Design review of a minibinder against a PadR domain protein

The target was the transcription regulator PadR N-terminal domain-containing protein from Actinomycetes.

Target sequence: MAGALTPLAVSVLALLAERAMHPYEMYQLLLDRHEDELVKVRPGSLYHTVERLDGLGHVRACGTERSGNRPERTTYEITSTGRAALRWRLLEMLNAPVNEYPEFPVALSESHNLPADQVVNQLTDRVHALEGEIDRLTDFIDQARADDVPETYWCAADYLRAVQRAERDWIATLIHRLEHQELAWPHHSKS

Starting binder sequence: YLEEFASQFSPESQAELRRLFHARFGPGADFENFVYQIFFALENETDDAPEEYQDLFDDFVFGP

Modelled complex:
């Protein structure tokens, strides 16, 4: 079987390391814990991920229910090989940076194809969106701290916020430079 | 991908998904293409399948 465990597979194994559960419960826990902020997840992809982990021997069925003509509702538990795979994949993910090829830097690298005022308009909206996301993460972190939740459980949110603040600040500086013509631009529009 | 779908779901579940698909998208809609697009997206970890297709599949696997 080619390929490393995906982030969603890691999340599934981590949940099952706590206890056996049905994929529906896995999905609800990811949402309740706001882990969908870290991992893209849909019911179909979660179901598929569990099936793949079962085929690899990292999880196994330990209870099955039937509900009419729908797929069987199976409770899964992690295996010893699944626990080892989780540990090794976490070590690998922490050690090795991976280029995820985000689209925004591509848009920035080609933004000279647009008039400066149009670029400013779009980036201003992006800054507002980023500020909203930063505020949401701040509310989560503030609540976790007020509830005395150990930092290990919210440090990933703190990391995301730090990255979003850096992006916001960099973009705000670019906007200022464009508005005050401190950056040469091939398409200076007066639109 | 039709073979993967056939191997992962009972004949009864396959028939139910086909029924739901045609109820949602009409009797002339191409079910085999739906299966292809869903499993291509799942296997390649992309969002390339139409949103309506993904919604149906999500409801199917987690539905009542």
């Amino acid at each position: 079987m080619a390929g490393a465990l995906t982030p969603l597979a890691v999340s599934v194994l981590a949940l099952l390391a706590e206890r056996a559960m049905h994929p529906y419960e896995m999905y609800q826990l990811l949402l309740d814990r706001h882990e969908d902020e870290l991992v893209k997840v849909r019911p179909g992809s979660l179901y598929h991920t569990v099936e793949r982990l079962d085929g690899l021997g990292h999880v196994r069925a330990c209870g099955t229910e039937r509900s009419g003509n729908r797929p069987e509702r199976t409770t899964y538990e992690i295996t010893s090989t699944g626990r080892a795979a989780l540990r090794w994949r976490l070590l690998e993910m922490l050690n090795a940076p991976v280029n995820e090829y985000p689209e925004f830097p591509v848009a920035l690298s080609e933004s000279h194809n647009l008039p400066a005022d149009q670029v400013v308009n779009q980036l201003t909206d992006r800054v507002h969106a980023l500020e909203g996301e930063i505020d949401r993460l701040t509310d989560f972190i503030d609540q976790a701290r007020a509830d005395d939740v150990p930092e290990t459980y919210w440090c990933a949110a703190d990391y995301l916020r730090a990255v979003q603040r850096a992006e916001r600040d960099w973009i705000a500086t670019l906007i200022h430079r464009l508005e005050h013509q401190e950056l040469a631009w091939p398409h200076h529009s007066k639109s | 991908y039709l073979e993967e779908f056939a191997s992962q779901f009972s004949p009864e579940s396959q028939a139910e998904l086909r029924r739901l698909f045609h109820a949602r998208f009409g009797p002339g809609a191409d079910f085999e293409n739906f299966v292809y697009q869903i499993f291509f997206a799942l296997e390649n970890e992309t969002d390339d399948a139409p949103e309506e297709y993904q919604d149906l599949f999500d409801d199917f696997v987690f539905g009542p």

Every structure described here was predicted, and every binding outcome was inferred from those predictions without any measurement.

Trial 1 made S13E, V61Y and G63L in the starting binder, and the variant ranked far worse. Binder S13, in helix 2, had hydrogen-bonded to the backbone of target loop residues N69 and R70. V61, in helix 4, had rested against target P43 and Y47, and the backbone of G63, just past that helix, had hydrogen-bonded to target R73. All three replacements were larger, so crowding was plausible, but the variant could not be placed reliably on the target and no single mutation could be blamed. The starting design remained the incumbent.

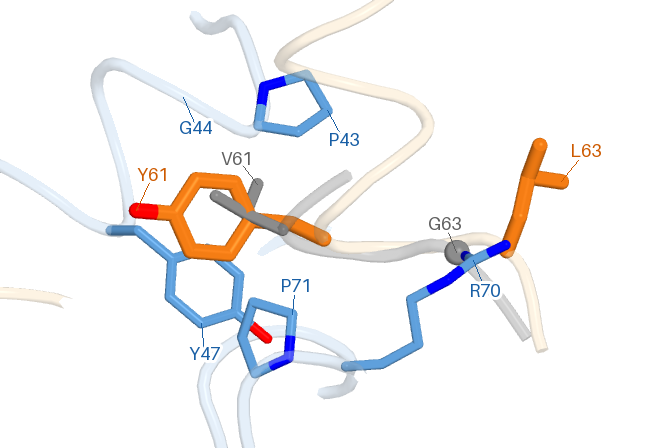
V61Y and G63L near target P43, G44, Y47, R70 and P71, with old side chains in gray, new ones in orange and target residues in blue. Dashes in these pictures mark polar contacts in a single prediction; the text follows the consensus of the predictions, so the two can differ.

Trial 2 tested D58L in helix 4, and predicted binding was far weaker. The aspartate had lain against target R42 and P43, forming a salt bridge with R42 and a hydrogen bond to the backbone of G44. Leucine is similar in shape but can make neither polar interaction. No dependable binding arrangement emerged, which suggested that the carboxylate helped anchor the binder at the start of this target helix.

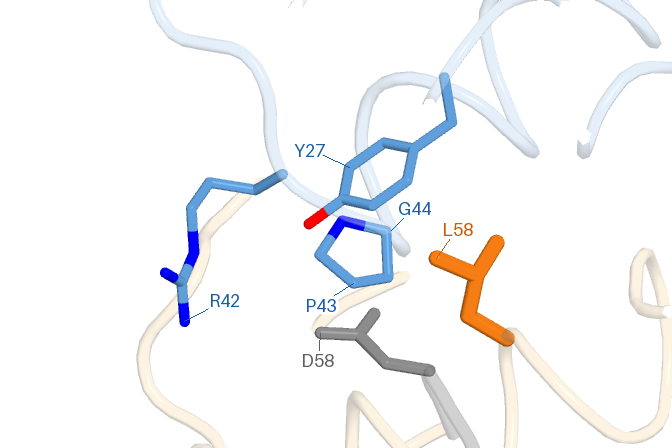
D58L beside target Y27, R42, P43 and G44.

Trial 3 introduced Y36E in helix 3 and ranked about level with the incumbent. Neither tyrosine nor glutamate kept up any contact with the target, which probably explained why so large a chemical change mattered so little. A salt bridge appeared elsewhere, between binder E45 and target R52, without an evident benefit. The mutation was not kept.

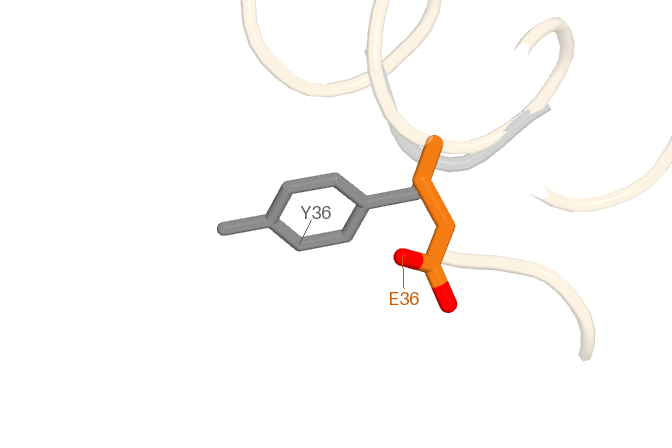
Y36E on the binder, with no target residue near enough to be drawn.

Trial 4 combined S10N, D58N and V61F, giving a far poorer predicted binder. S10, in a binder loop, had only grazed target R66. Asparagine at position 58 retained the ability to hydrogen-bond but removed the charge that paired with target R42, while phenylalanine at 61 added bulk where valine had met target P43 and Y47. The modelled complex was too uncertain to supply new contacts. Losing the charge was a reasonable suspect in light of D58L, although the other mutations could have contributed.

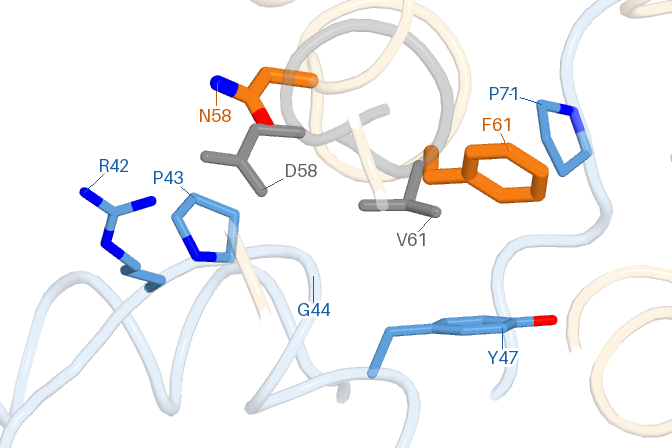
V61F and D58N with target R42, P43, G44, Y47 and P71.

In trial 5, E16N in helix 2 left predicted binding essentially unchanged. The glutamate had leaned on target N69 and formed a salt bridge with R70, whereas the asparagine merely brushed R70. Binder D59 and F60 also lost their contacts with that arginine, but the backbones of binder G63 and P64 gained hydrogen bonds to it, and binder E45 paired with target R52. These gains may have offset the losses. The incumbent kept E16, though its salt bridge appeared dispensable.

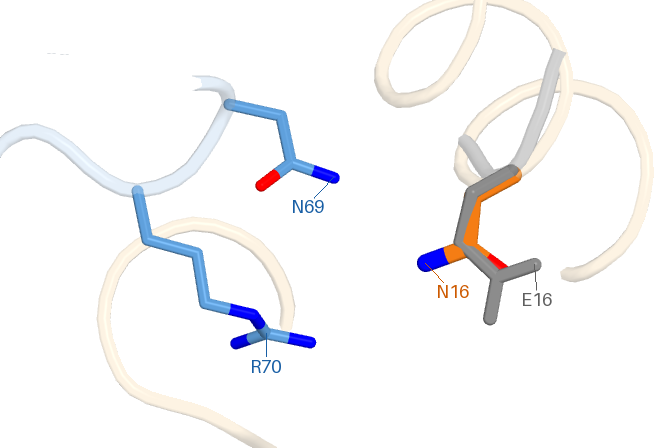
E16N next to target N69 and R70.

Trial 6 made F60W in helix 4, which was computed to be unfavorable. Phenylalanine had packed against both R70 and P71 of the target, and tryptophan retained only P71. Binder S13 gained packing against target R70 but lost its hydrogen bond to N69, binder E16 lost its salt bridge, and binder V61 parted from target P43. The larger ring seemed to unsettle the fit around the target loop, and a salt bridge from binder E45 to target R52 did not make up for it.

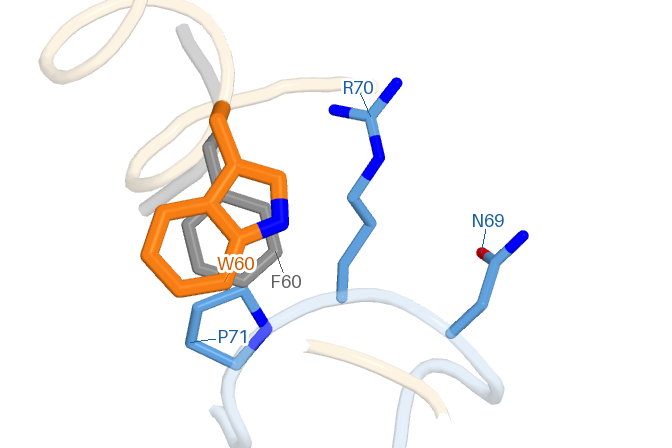
F60W alongside target N69, R70 and P71.

With L42P in trial 7, the modelled interaction became far weaker. The leucine, in binder helix 3, had sat against target S45 and H48. Proline lacks the backbone amide hydrogen that a helix uses for hydrogen bonding, so it may have distorted helix 3 as well as removing the leucine's packing. The prediction gave no trustworthy placement from which to separate those effects.

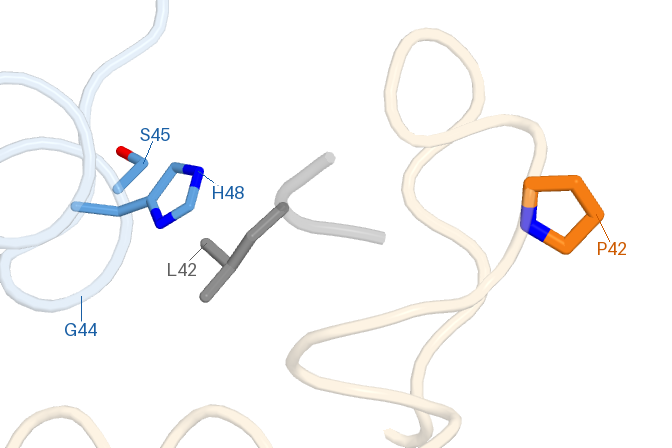
L42P, with the variant overlaid on the earlier design's pose, near target G44, S45 and H48.

Trial 8 changed binder helix 4 with E51D, D55W and D59Y, and it ranked far worse. Binder E51 and D55 had both formed salt bridges with target R42, and the backbone of D59 had hydrogen-bonded to target R70. The mutations shortened one acidic side chain and replaced two with large aromatics. Poorer charge complementarity with this arginine-bearing surface was a likely cause, but the variant had no reliable docking position and the mutations were not tested separately. The starting design was still the incumbent.

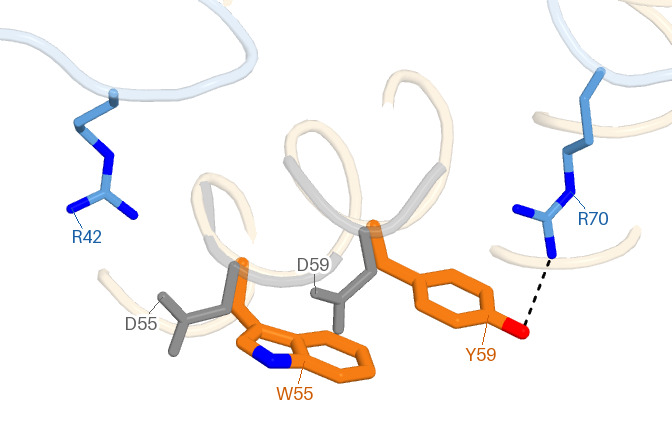
D59Y and D55W with target R42 and R70.

Trial 9 made Q8M in helix 1, and predicted binding was stronger. Glutamine had made only glancing contact with target Y47 and H48. Methionine packed against both and reached target E51, while binder E4 gained a hydrogen bond to target H48. A flexible, nonpolar side chain probably lay against the two rings more readily than a polar amide, which is costly to take out of water. This variant became the incumbent.

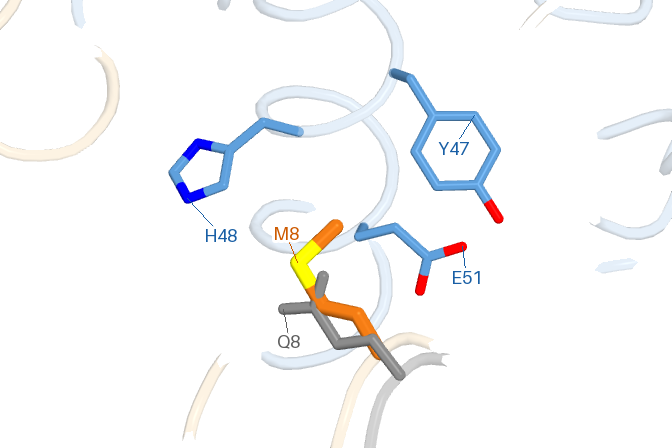
Q8M beside target Y47, H48 and E51.

Trial 10 added S13E, E45D and V61L to that design and produced a poorer predicted binder. Binder E13 formed a salt bridge with target R66 and lay against R70 and P71, but the serine's hydrogen bonds to the target backbone were gone. D45, in a binder loop, traded contact with target T6 for a salt bridge with R52. L61 kept target Y47 and exchanged P43 for P71, and binder F62 picked up target L46. The lost backbone hydrogen bonds may have been worth more than the new salt bridges, though the trial could not isolate that cost. None of these mutations was retained.

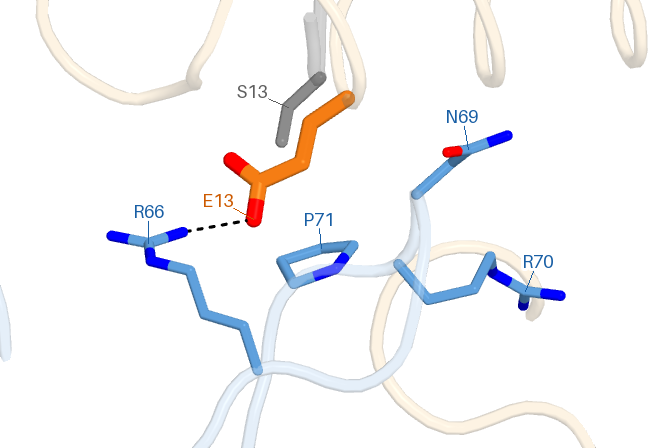
S13E with target R66, N69, R70 and P71.

Trial 11 brought together L42A, F57Y and F62M, and the modelled interaction grew stronger. Binder A42 kept contact with target H48 while giving up S45. In helix 4, Y57 preserved the phenylalanine's packing against target G44 and added both packing and a hydrogen bond with H48. M62 stayed against target P23, Y24 and P43 but did not engage Y27. Elsewhere, binder E43 settled against target H48 as binder E4 lost its hydrogen bond there, and binder E45 gained a hydrogen bond to target T6 and contact with L8. The added tyrosine hydroxyl offered an appealing explanation, but the credit belonged to the set. All three mutations joined M8 in the new incumbent.

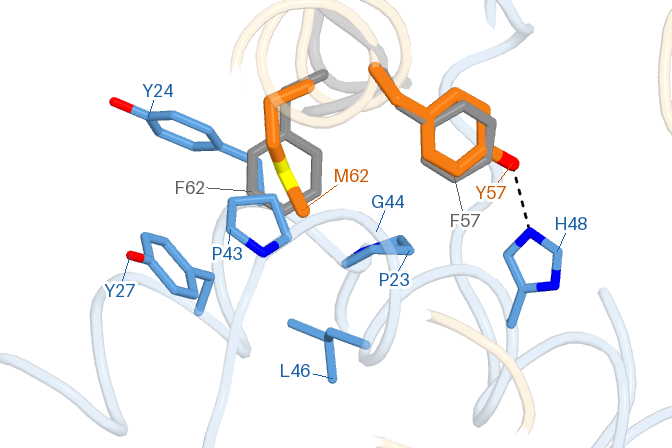
F62M and F57Y among target P23, Y24, Y27, P43, G44, L46 and H48.

Trial 12 applied I38V, T46N and Q54L, a combination computed to be favorable. Binder position 38, in helix 3, had no lasting target contact before or after. N46, in the following loop, just reached target K40, and L54 in helix 4 lay against target R42 as glutamine had. Binder D47 gained a salt bridge with target R42, and binder M62 gained contact with target Y27. Leucine might have suited the nonpolar stem of the arginine, but the contacts at the mutated positions did not clearly explain the improvement. The variant took over as incumbent.

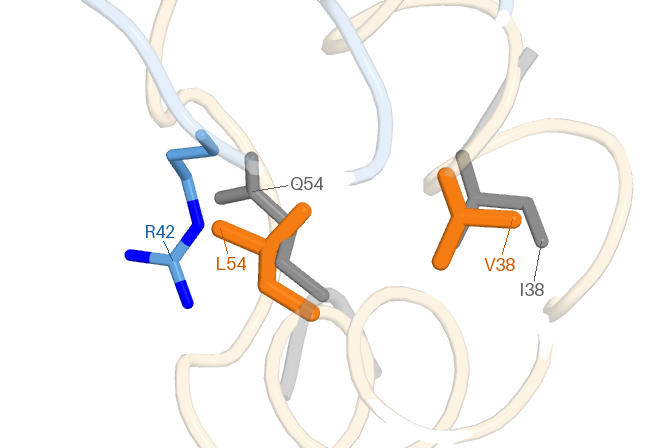
Q54L and I38V, shown with target R42.

Trial 13 tried M8W, S13V and E16S, and the result ranked worse. Binder W8 touched target H48, E51 and R52 but no longer Y47. V13 packed against target R70 and P71, with no hydroxyl to maintain the serine's hydrogen bonds, although S16 made one to the backbone of target N69. Binder E4 gained a salt bridge with target R52 and the backbone of binder F60 bonded to target R70, while binder E45 lost its hold on target T6 and L8. As in trial 10, replacing S13 accompanied a decline, but the losses at target Y47 or T6 could also have been responsible. The incumbent stood.

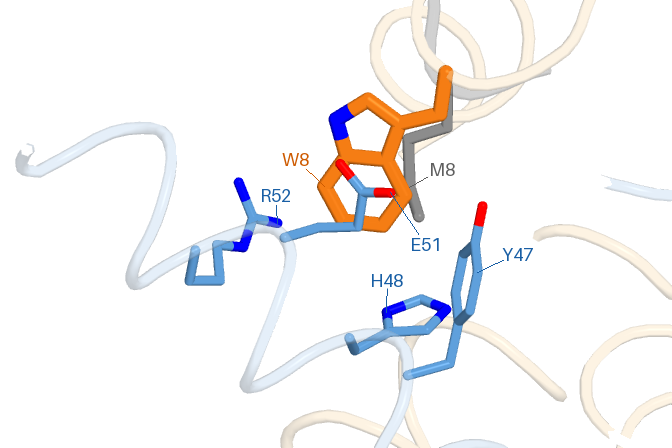
M8W near target Y47, H48, E51 and R52.

After A42S, Y57S and M62L in trial 14, predicted binding was far weaker. In the incumbent, A42 and Y57 both met target H48, Y57 also covered target G44, and M62 nestled among target P23, Y27, P43 and L46. Serine at 57 was probably too short to replace either the ring or its hydrogen bond, and branched leucine may have fitted less easily than methionine. With no credible model of this complex, both explanations stayed tentative, and the mutations were dropped.

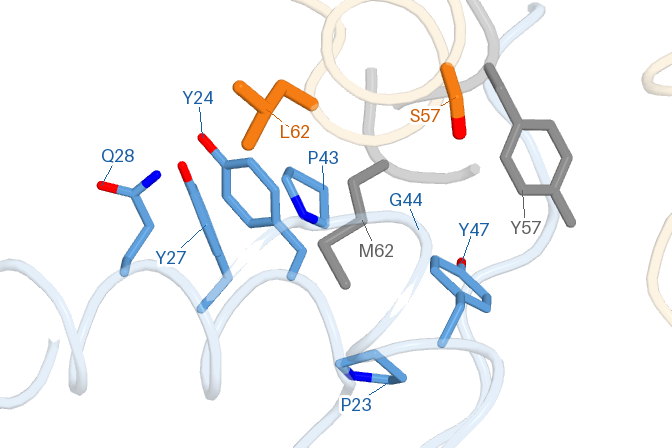
M62L and Y57S with target P23, Y24, Y27, Q28, P43, G44 and Y47.

Trial 15 made D58L in the current incumbent, and it ranked far worse. The aspartate had still been supplying its salt bridge to target R42 and its hydrogen bond to the backbone of target G44. As in trial 2, the leucine variant could not be positioned with any certainty. The contacts gained since then apparently could not stand in for this polar anchor.

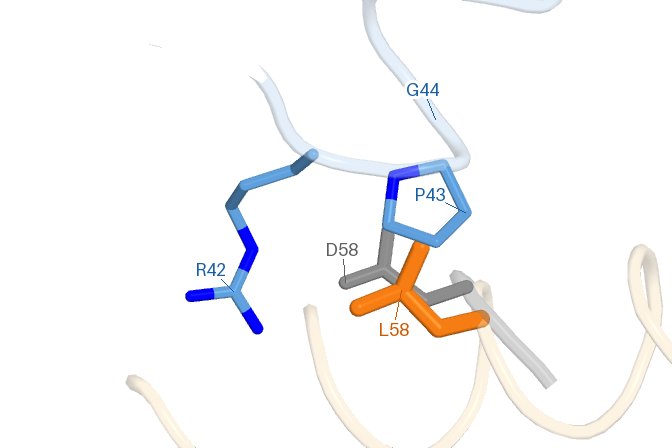
D58L, with the variant superimposed on the earlier design's pose, beside target R42, P43 and G44.

The best design overall came from trial 12 and carried Q8M, I38V, L42A, T46N, Q54L, F57Y and F62M. It ranked far better than the starting binder, and its interface was predicted with confidence.

Final binder sequence: YLEEFASMFSPESQAELRRLFHARFGPGADFENFVYQVFFAAENENDDAPEEYLDLYDDFVMGP

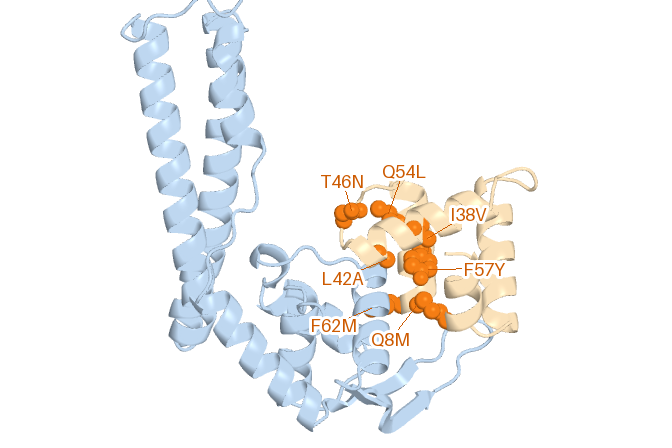
The whole final complex, with the target in pale blue, the binder in pale orange and the side chains that differ from the start as orange spheres.

Taken together, the predictions favored a binder that surrounded target R42 with acidic side chains. The clearest case was aspartate at binder position 58, which also hydrogen-bonded to the backbone of target G44, with support from binder D47, E51 and D55. Along the target helix bearing Y47 and H48, they favored flexible, nonpolar methionine at position 8, the only improvement traced to a single mutation. Tyrosine at 57, alanine at 42 and methionine at 62 were favored as a group, the first two facing target H48 and the last the nonpolar patch around target P23, Y27 and P43. Leucine at 54 was likewise favored only alongside V38 and N46. The best design also retained a small hydrogen-bonding serine at 13 and phenylalanines at 9 and 60 against the target loop from N69 to P71, with a compact valine at 61 against target P43 and Y47.

The predictions argued against leucine at binder position 58, proline at 42 and tryptophan at 60, each unfavorable by itself. With less certainty, because the evidence came from combined mutations, they also argued against replacing S13, enlarging V61, placing tryptophan at 8, removing the ring at 57 and exchanging the acidic residues of helix 4 for bulky aromatics.